Client: The target is a DUF3887 domain-containing protein from Bacillaceae. Its site sets greasy helix and strand surfaces beside acidic side chains. How does a binder cover the first while satisfying the second?

Target: MKKYIIMMIITGLLILTGCNSNGGEEQEANGMNGTEENVNGEIEDDNGIDHEQAVAIAEEYISHLSQGDFEIAYDFFNEVMKAEIEVSELGDIWETLESQVGTYIDQDFNSTQEVENYKVVLINGLFDGADVVFTVTIDTNYEIAGFFVQ

Starting minibinder: SESARDILRRLYIRQLQIFKEIRRAIIALEAARRRGDEEEEEEARRALRLLRRAQRQNYRQLQRVLEEAERRSQ

Computed backbone of the complex, before any changes:
């Protein structure tokens, strides 16, 4: 019987180590100062991605997965994602998730964050055996550039 | 000096690979149970535990990338 060995654990750690020497990109990270940017600074459009549109796409994507509409959900992917995964594999991922955490119940928006020219959307997923967090990454074409669930 | 975008892409790919391995381990577990093969069943269960640990490690790396990006935007 072939052994089920997780080879990626070691490689993943090495990759993060290389990222620590990123060269100190200059940044004008601004501290809060009386103008309470938090009230209107929650949303940033300076990376070219509208907050509400990105959230709507991410929520719609998860909703399609929850309904078993894997071909429709797959069409949300950009070409890079489509090169890495097939429709049937996306369906297999969802079914495997439900085998681990139970049947989907609902979802609830959590937060957004900008990473370079991506908008990262976090969505709480409620399943009858556990809760998860979906991380759906939206690119400047409003397509999905990444998908995490834990 | 890898960009945050490149790191995120690799983490997404790794997540997909881990899900594929979990699916294989579940299939192997069910097949071992049908045969009554206790040694293969335990091996598949051990593989699942390792794969779930890998998922958590990969997710922690995602969280670190997101946290670093948040600090740089401040």
């Amino acid at each position: 019987m072939k052994k089920y060995i997780i080879m990626m654990i070691i490689t993943g750690l090495l990759i993060l180590t290389g990222c620590n020497s990123n060269g100190g990109e200059e940044q004008e990270a601004n501290g809060m100062n009386g103008t309470e940017e938090n009230v209107n600074g929650e949303i940033e459009d300076d990376n070219g991605i509208d907050h509400e549109q990105a959230v709507a796409i991410a929520e719609e994507y998860i909703s399609h997965l929850s309904q078993g509409d894997f071909e429709i959900a797959y069409d949300f992917f950009n070409e890079v994602m489509k090169a890495e995964i097939e429709v049937s594999e996306l369906g297999d991922i969802w079914e495997t998730l439900e085998s681990q955490v139970g049947t989907y119940i609902d979802q609830d928006f959590n937060s957004t964050q900008e990473v370079e020219n991506y908008k990262v959307v976090l969505i709480n997923g409620l399943f009858d055996g556990a809760d998860v967090v979906f991380t759906v990454t939206i690119d400047t074409n409003y397509e999905i550039a990444g998908f995490f669930v834990q | 000096s890898e960009s945050a975008r490149d790191i995120l892409r690799r983490l997404y790919i790794r997540q997909l690979q881990i899900f594929k391995e979990i699916r294989r381990a579940i299939i192997a577990l069910e097949a071992a149970r049908r045969r009554g093969d206790e040694e293969e069943e335990e091996e598949a269960r051990r593989a699942l535990r390792l794969l779930r640990r890998a998922q958590r490690q990969n997710y922690r790396q995602l969280q670190r990338v997101l946290e670093e990006a948040e600090r740089r935007s401040q």

Consultant: Every structure and outcome here is computed, not measured. On the binder's first helix, L8, Y12, L16 and F19 cover the greasy surfaces, while K20 and R23 pair with acids. Its second helix lies against the target's strands. This design is our first baseline, the best so far, on which each mutant is built and judged.

Client: What happens to predicted affinity with K20->L?

Consultant: It falls sharply. Binder K20 forms a salt bridge with target E89, which leucine cannot do, and no reliable bound arrangement emerges.

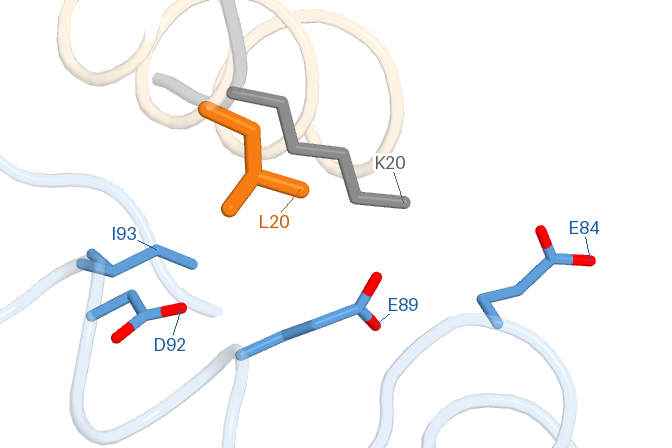
K20->L near target E84, E89 and D92, with the old side chain gray, the new one orange and target residues blue. Each close-up shows one of several predicted models, with close polar atoms joined by dashes; the text follows the consensus of the predictions, so the two can differ.

Client: Could L8->W + L11->M + R72->Q cost the binder some grip?

Consultant: Yes, the modelled grip loosens greatly. Binder L8 rests on target V115 and L11 on target F148, while R72 is peripheral. The mutant has no dependable placement. Tryptophan may be too bulky, but its effect isn't isolated.

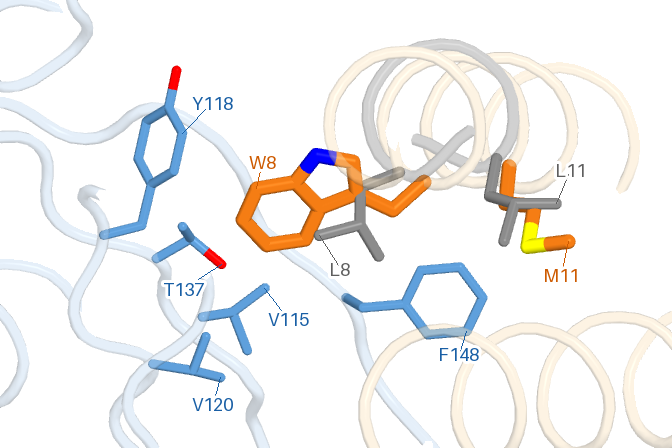
L8->W + L11->M near target V115, Y118 and F148.

Client: How would I13->N change engagement?

Consultant: It weakens predicted engagement severely. Binder I13 leans on target E84, and with asparagine the docking becomes uncertain. Lost nonpolar surface or a less stable first helix could be responsible.

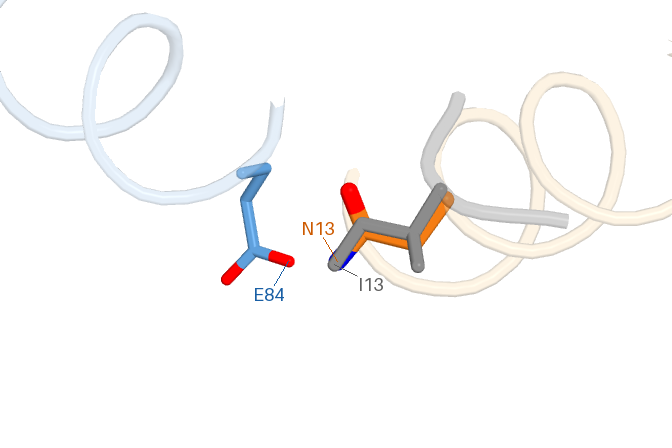
I13->N beside target E84.

Client: Is I13->N + L16->Y + R24->F a stronger binder than the baseline?

Consultant: No, it is predicted to be far weaker. Binder L16 sits against target I85, while R24 hardly reaches the target. No convincing complex forms, but I13->N alone does that, so the other mutations can't be judged.

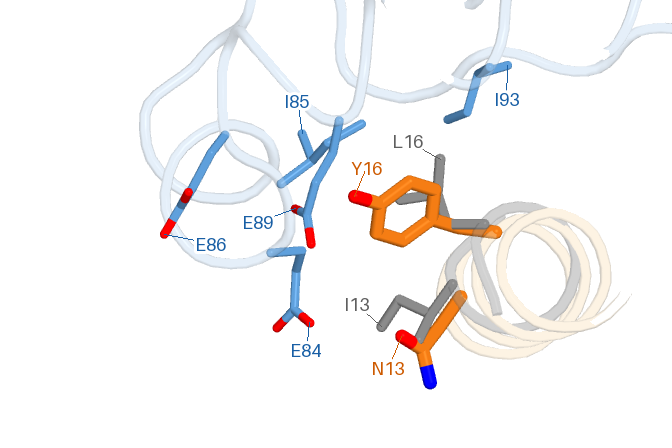
L16->Y + I13->N near target E84, I85 and I93.

Client: Is L16->K + R52->S + R64->F expected to keep, gain or lose binding?

Consultant: Likely to lose a great deal, with no settled placement. Both binder arginines only graze the target, so I suspect the charge brought against greasy target I85.

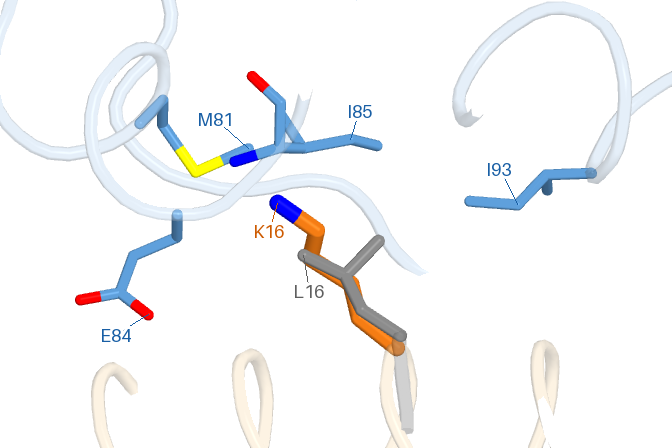
L16->K near target M81, I85 and I93.

Client: Should K20->M go into affinity maturation?

Consultant: No, it seems to undermine predicted binding badly, leaving the docking unresolved. Methionine is long like lysine but uncharged like leucine, which suggests that pairing with target E89 is what matters.

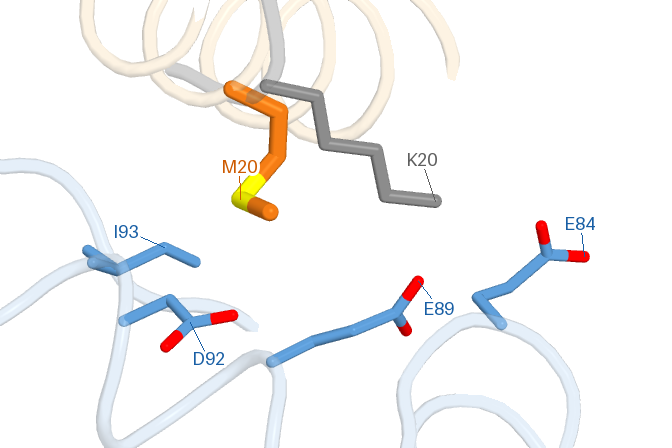
K20->M near target E84, E89 and D92.

Client: What happens to affinity with L11->P?

Consultant: Computed affinity plunges. Binder L11 touches target F148, whereas the mutant finds no clear position. Proline lacks a backbone amide hydrogen and probably disrupts the first helix.

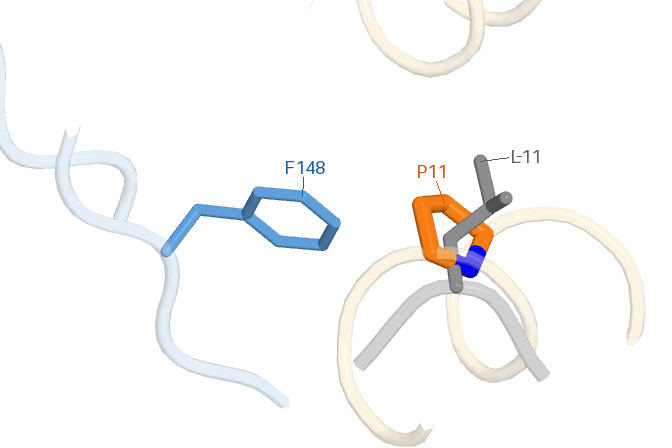
L11->P beside target F148.

Client: Could L62->F cost some grip?

Consultant: No, the predicted grip stays about the same, so the baseline stands. From the second helix, either side chain covers target T135 and F148. The binder shifts, and its F19 and I22 leave target T96.

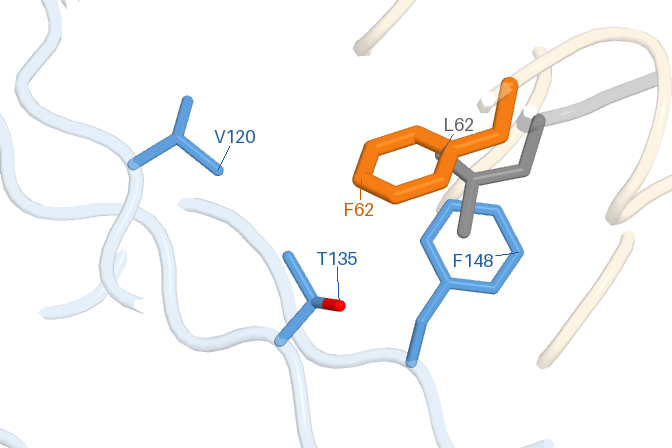
L62->F near target V120, T135 and F148.

Client: How would E30->R + Q61->L + L62->K change engagement?

Consultant: It greatly weakens modelled engagement, leaving no trustworthy complex. Binder E30 has no steady partner, and Q61 touches target L16, outside the main site. Lysine against target T135 and F148 may bury a charge, though that is only one candidate.

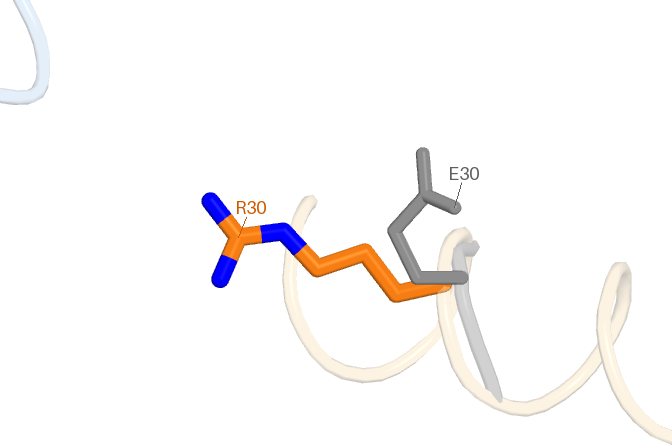
E30->R, with no target residue close enough to draw.

Client: Is D6->E + F19->L + L62->H stronger than the baseline?

Consultant: Yes, it is predicted to be stronger, and becomes the baseline. Binder position 6 stays out of contact. F19 reaches target I93, T96, L97 and V149, while leucine keeps only I93. H62 keeps target F148 but loses T135. The binder resettles, bringing L8 onto target Y118 and I13 onto target V80, although Q15 loses its hydrogen bond to target V149. Better overall seating may explain the gain, but no single mutation earns the credit.

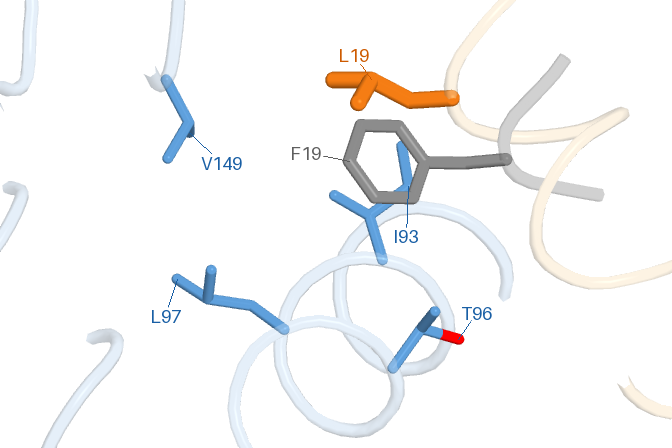
F19->L near target I93, T96, L97 and V149.

Client: Is L11->Y + R14->L + A54->I expected to keep, gain or lose binding?

Consultant: Likely to lose binding. The original residues make little or no contact, and their replacements gather on target I9, I10, L13 and L16, a greasy stretch outside the main site. These added contacts don't explain the loss.

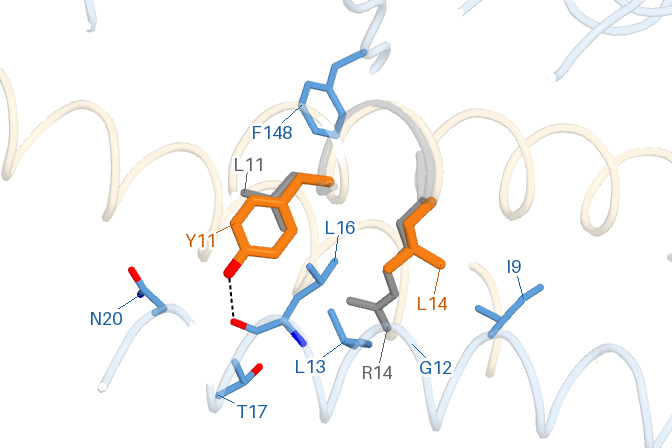
R14->L + L11->Y near target I9, L13, L16 and F148.

Client: Should L66->R go into affinity maturation?

Consultant: No, predicted binding suffers badly. On the second helix, L66 covers target V115 and V120. Arginine keeps both and hydrogen-bonds to target Q113, but binder L8 and I13 slip off target Y118 and V80. That shift, or charge beside the valines, may outweigh the new polar contacts.

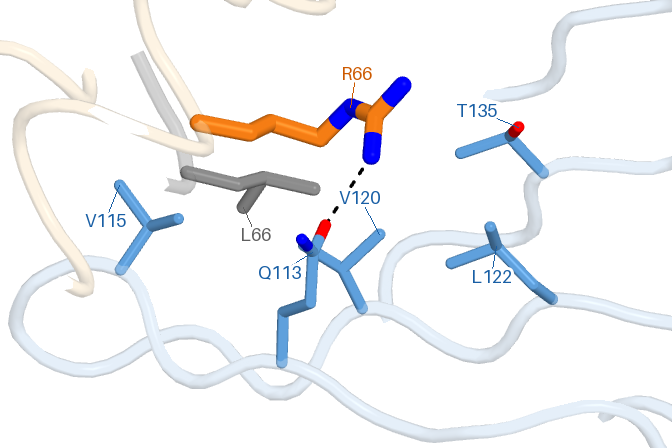
L66->R near target Q113, V115 and V120.

Client: What happens to affinity with R23->H?

Consultant: Predicted affinity rises sharply, making this the baseline. Histidine gives up arginine's salt bridge with target D92, but still rests against it and hydrogen-bonds to target T96. As the binder shifts, its R24 gains a salt bridge with target E89. The shorter side chain apparently fits this target helix better.

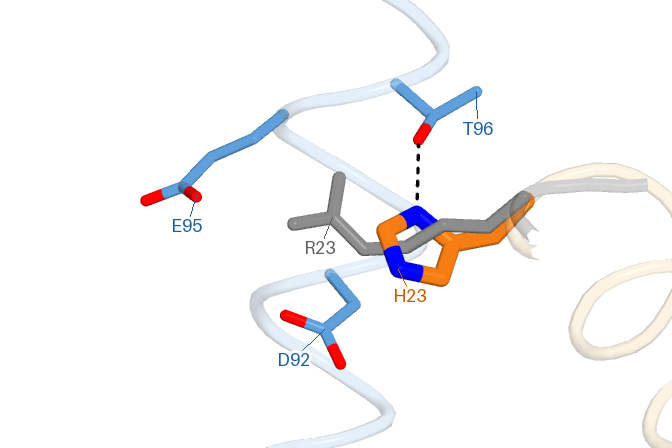
R23->H near target D92, E95 and T96.

Client: Could K20->P cost some grip?

Consultant: Yes, the computed grip loosens drastically, with no credible docking. Binder K20 now bonds to target E84's backbone as well as pairing with E89. Proline can do neither and probably bends the helix.

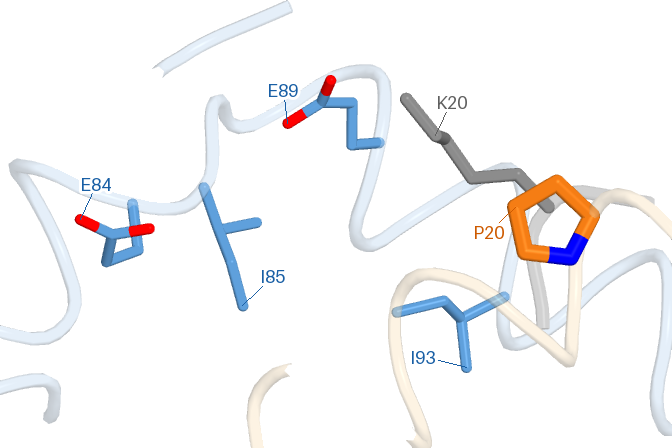
K20->P near target E84, I85 and E89.

Client: How would Y12->D + I13->K + L16->F change engagement?

Consultant: It greatly weakens predicted engagement. Aspartate bonds to target F147's backbone but loses tyrosine's hydrogen bond to target T137 and its contact with A145. Lysine loses target V80, while phenylalanine adds target I93 and F147. Swapping a ring for a charge on the strands looks costly, though the mutations aren't separated.

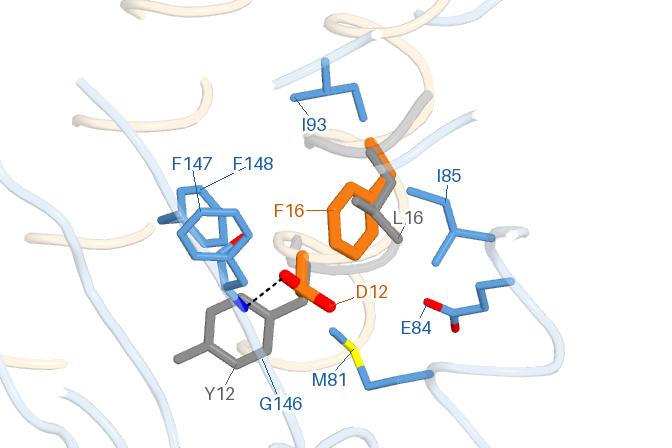
Y12->D + L16->F near target M81, I85, G146, F147 and F148.

Client: Is L11->F stronger than the baseline?

Consultant: No, it is predicted to be about equivalent, and isn't kept. Binder L11 now only brushes target F148, as does the larger ring.

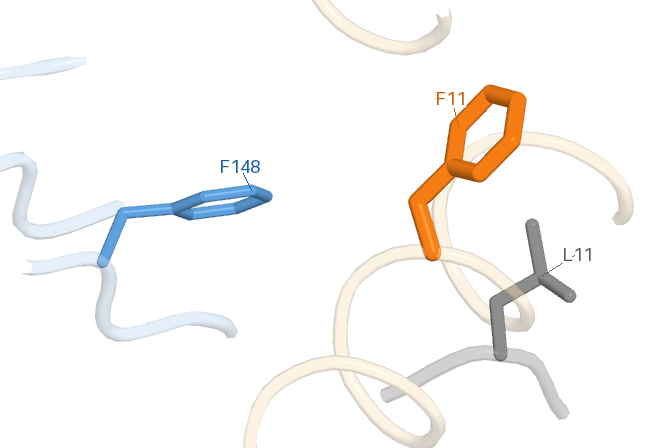
L11->F beside target F148.

Client: Is L11->K expected to keep, gain or lose binding?

Consultant: Likely to keep it, and the baseline stays. Lysine also just skims target F148. This tolerance supports the idea that proline's trouble here lies in the backbone.

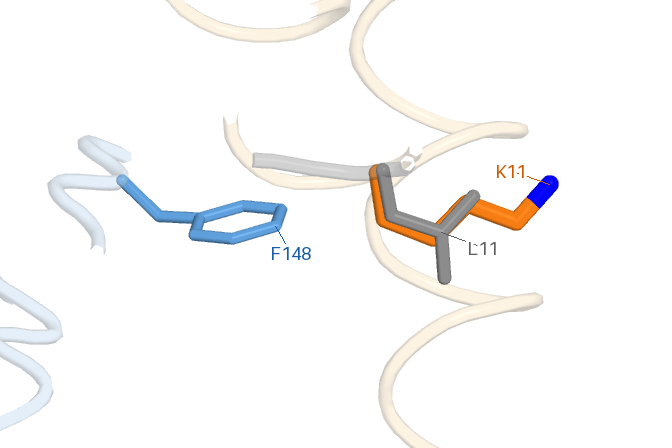
L11->K beside target F148.

Client: Should R9->M + Y59->R + E70->Y go into affinity maturation?

Consultant: No, it seems to undermine modelled binding. Methionine retains target V80, arginine retains target F148 and Q150 while bonding to V149's backbone, and binder position 70 remains marginal. The binder moves, gaining backbone hydrogen bonds but pulling Y12 off target A145 and I26 off target Q100. The contacts show no clear cause.

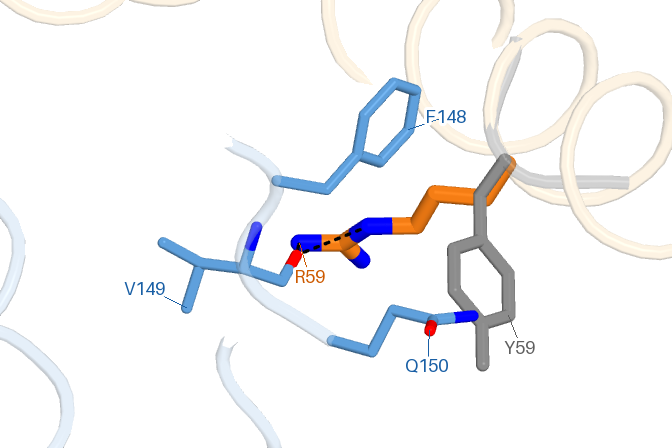
Y59->R near target F148, V149 and Q150.

Client: What happens to affinity with L16->I + K20->M + L66->N?

Consultant: Predicted affinity falls steeply, with no reliable complex. Binder L16 covers target M81 and I85, and L66 covers target Q113, V115 and V120. K20->M alone is damaging in the starting design, so losing the E89 salt bridge may suffice.

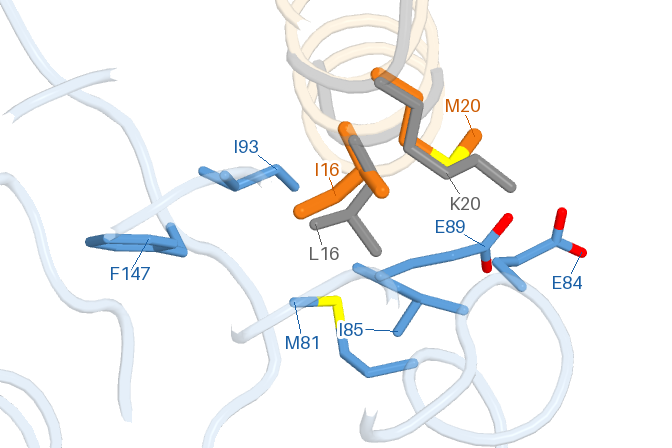
K20->M + L16->I near target M81, I85 and E89.

Client: Which design comes out best overall?

Consultant: The one carrying D6->E + F19->L + R23->H + L62->H, predicted to bind far better than the start.

Its sequence: SESAREILRRLYIRQLQILKEIHRAIIALEAARRRGDEEEEEEARRALRLLRRAQRQNYRQHQRVLEEAERRSQ

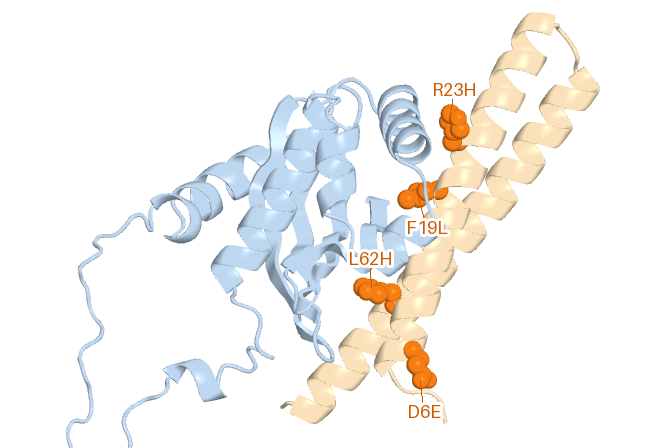
The final complex, with the target pale blue, the binder pale orange and side chains that differ from the start as orange spheres.

Client: So what does this target want from a binder?

Consultant: The predictions favor a nonpolar core with selective polar contacts around it. Along the target's strands, binder L8 and L66 cover V115 and its neighbours, and aromatic Y12 spans A145, G146 and F148 while bonding to T137. Against the target's helices, aliphatic I13, L16 and L19 cover V80, M81, I85 and I93. Single mutations support I13 and L66, while the evidence for the others is indirect.

At the acidic edge, they favor lysine at binder position 20 for target E89, but histidine over arginine at 23 for target D92 and T96, so not every salt bridge is worth keeping. Binder positions 11 and 62 allow some variety.

They disfavor proline in the first helix, an uncharged residue at 20, asparagine at 13, arginine at 66 and, less certainly, charges at 12 or 16 and added grease facing away from the main site.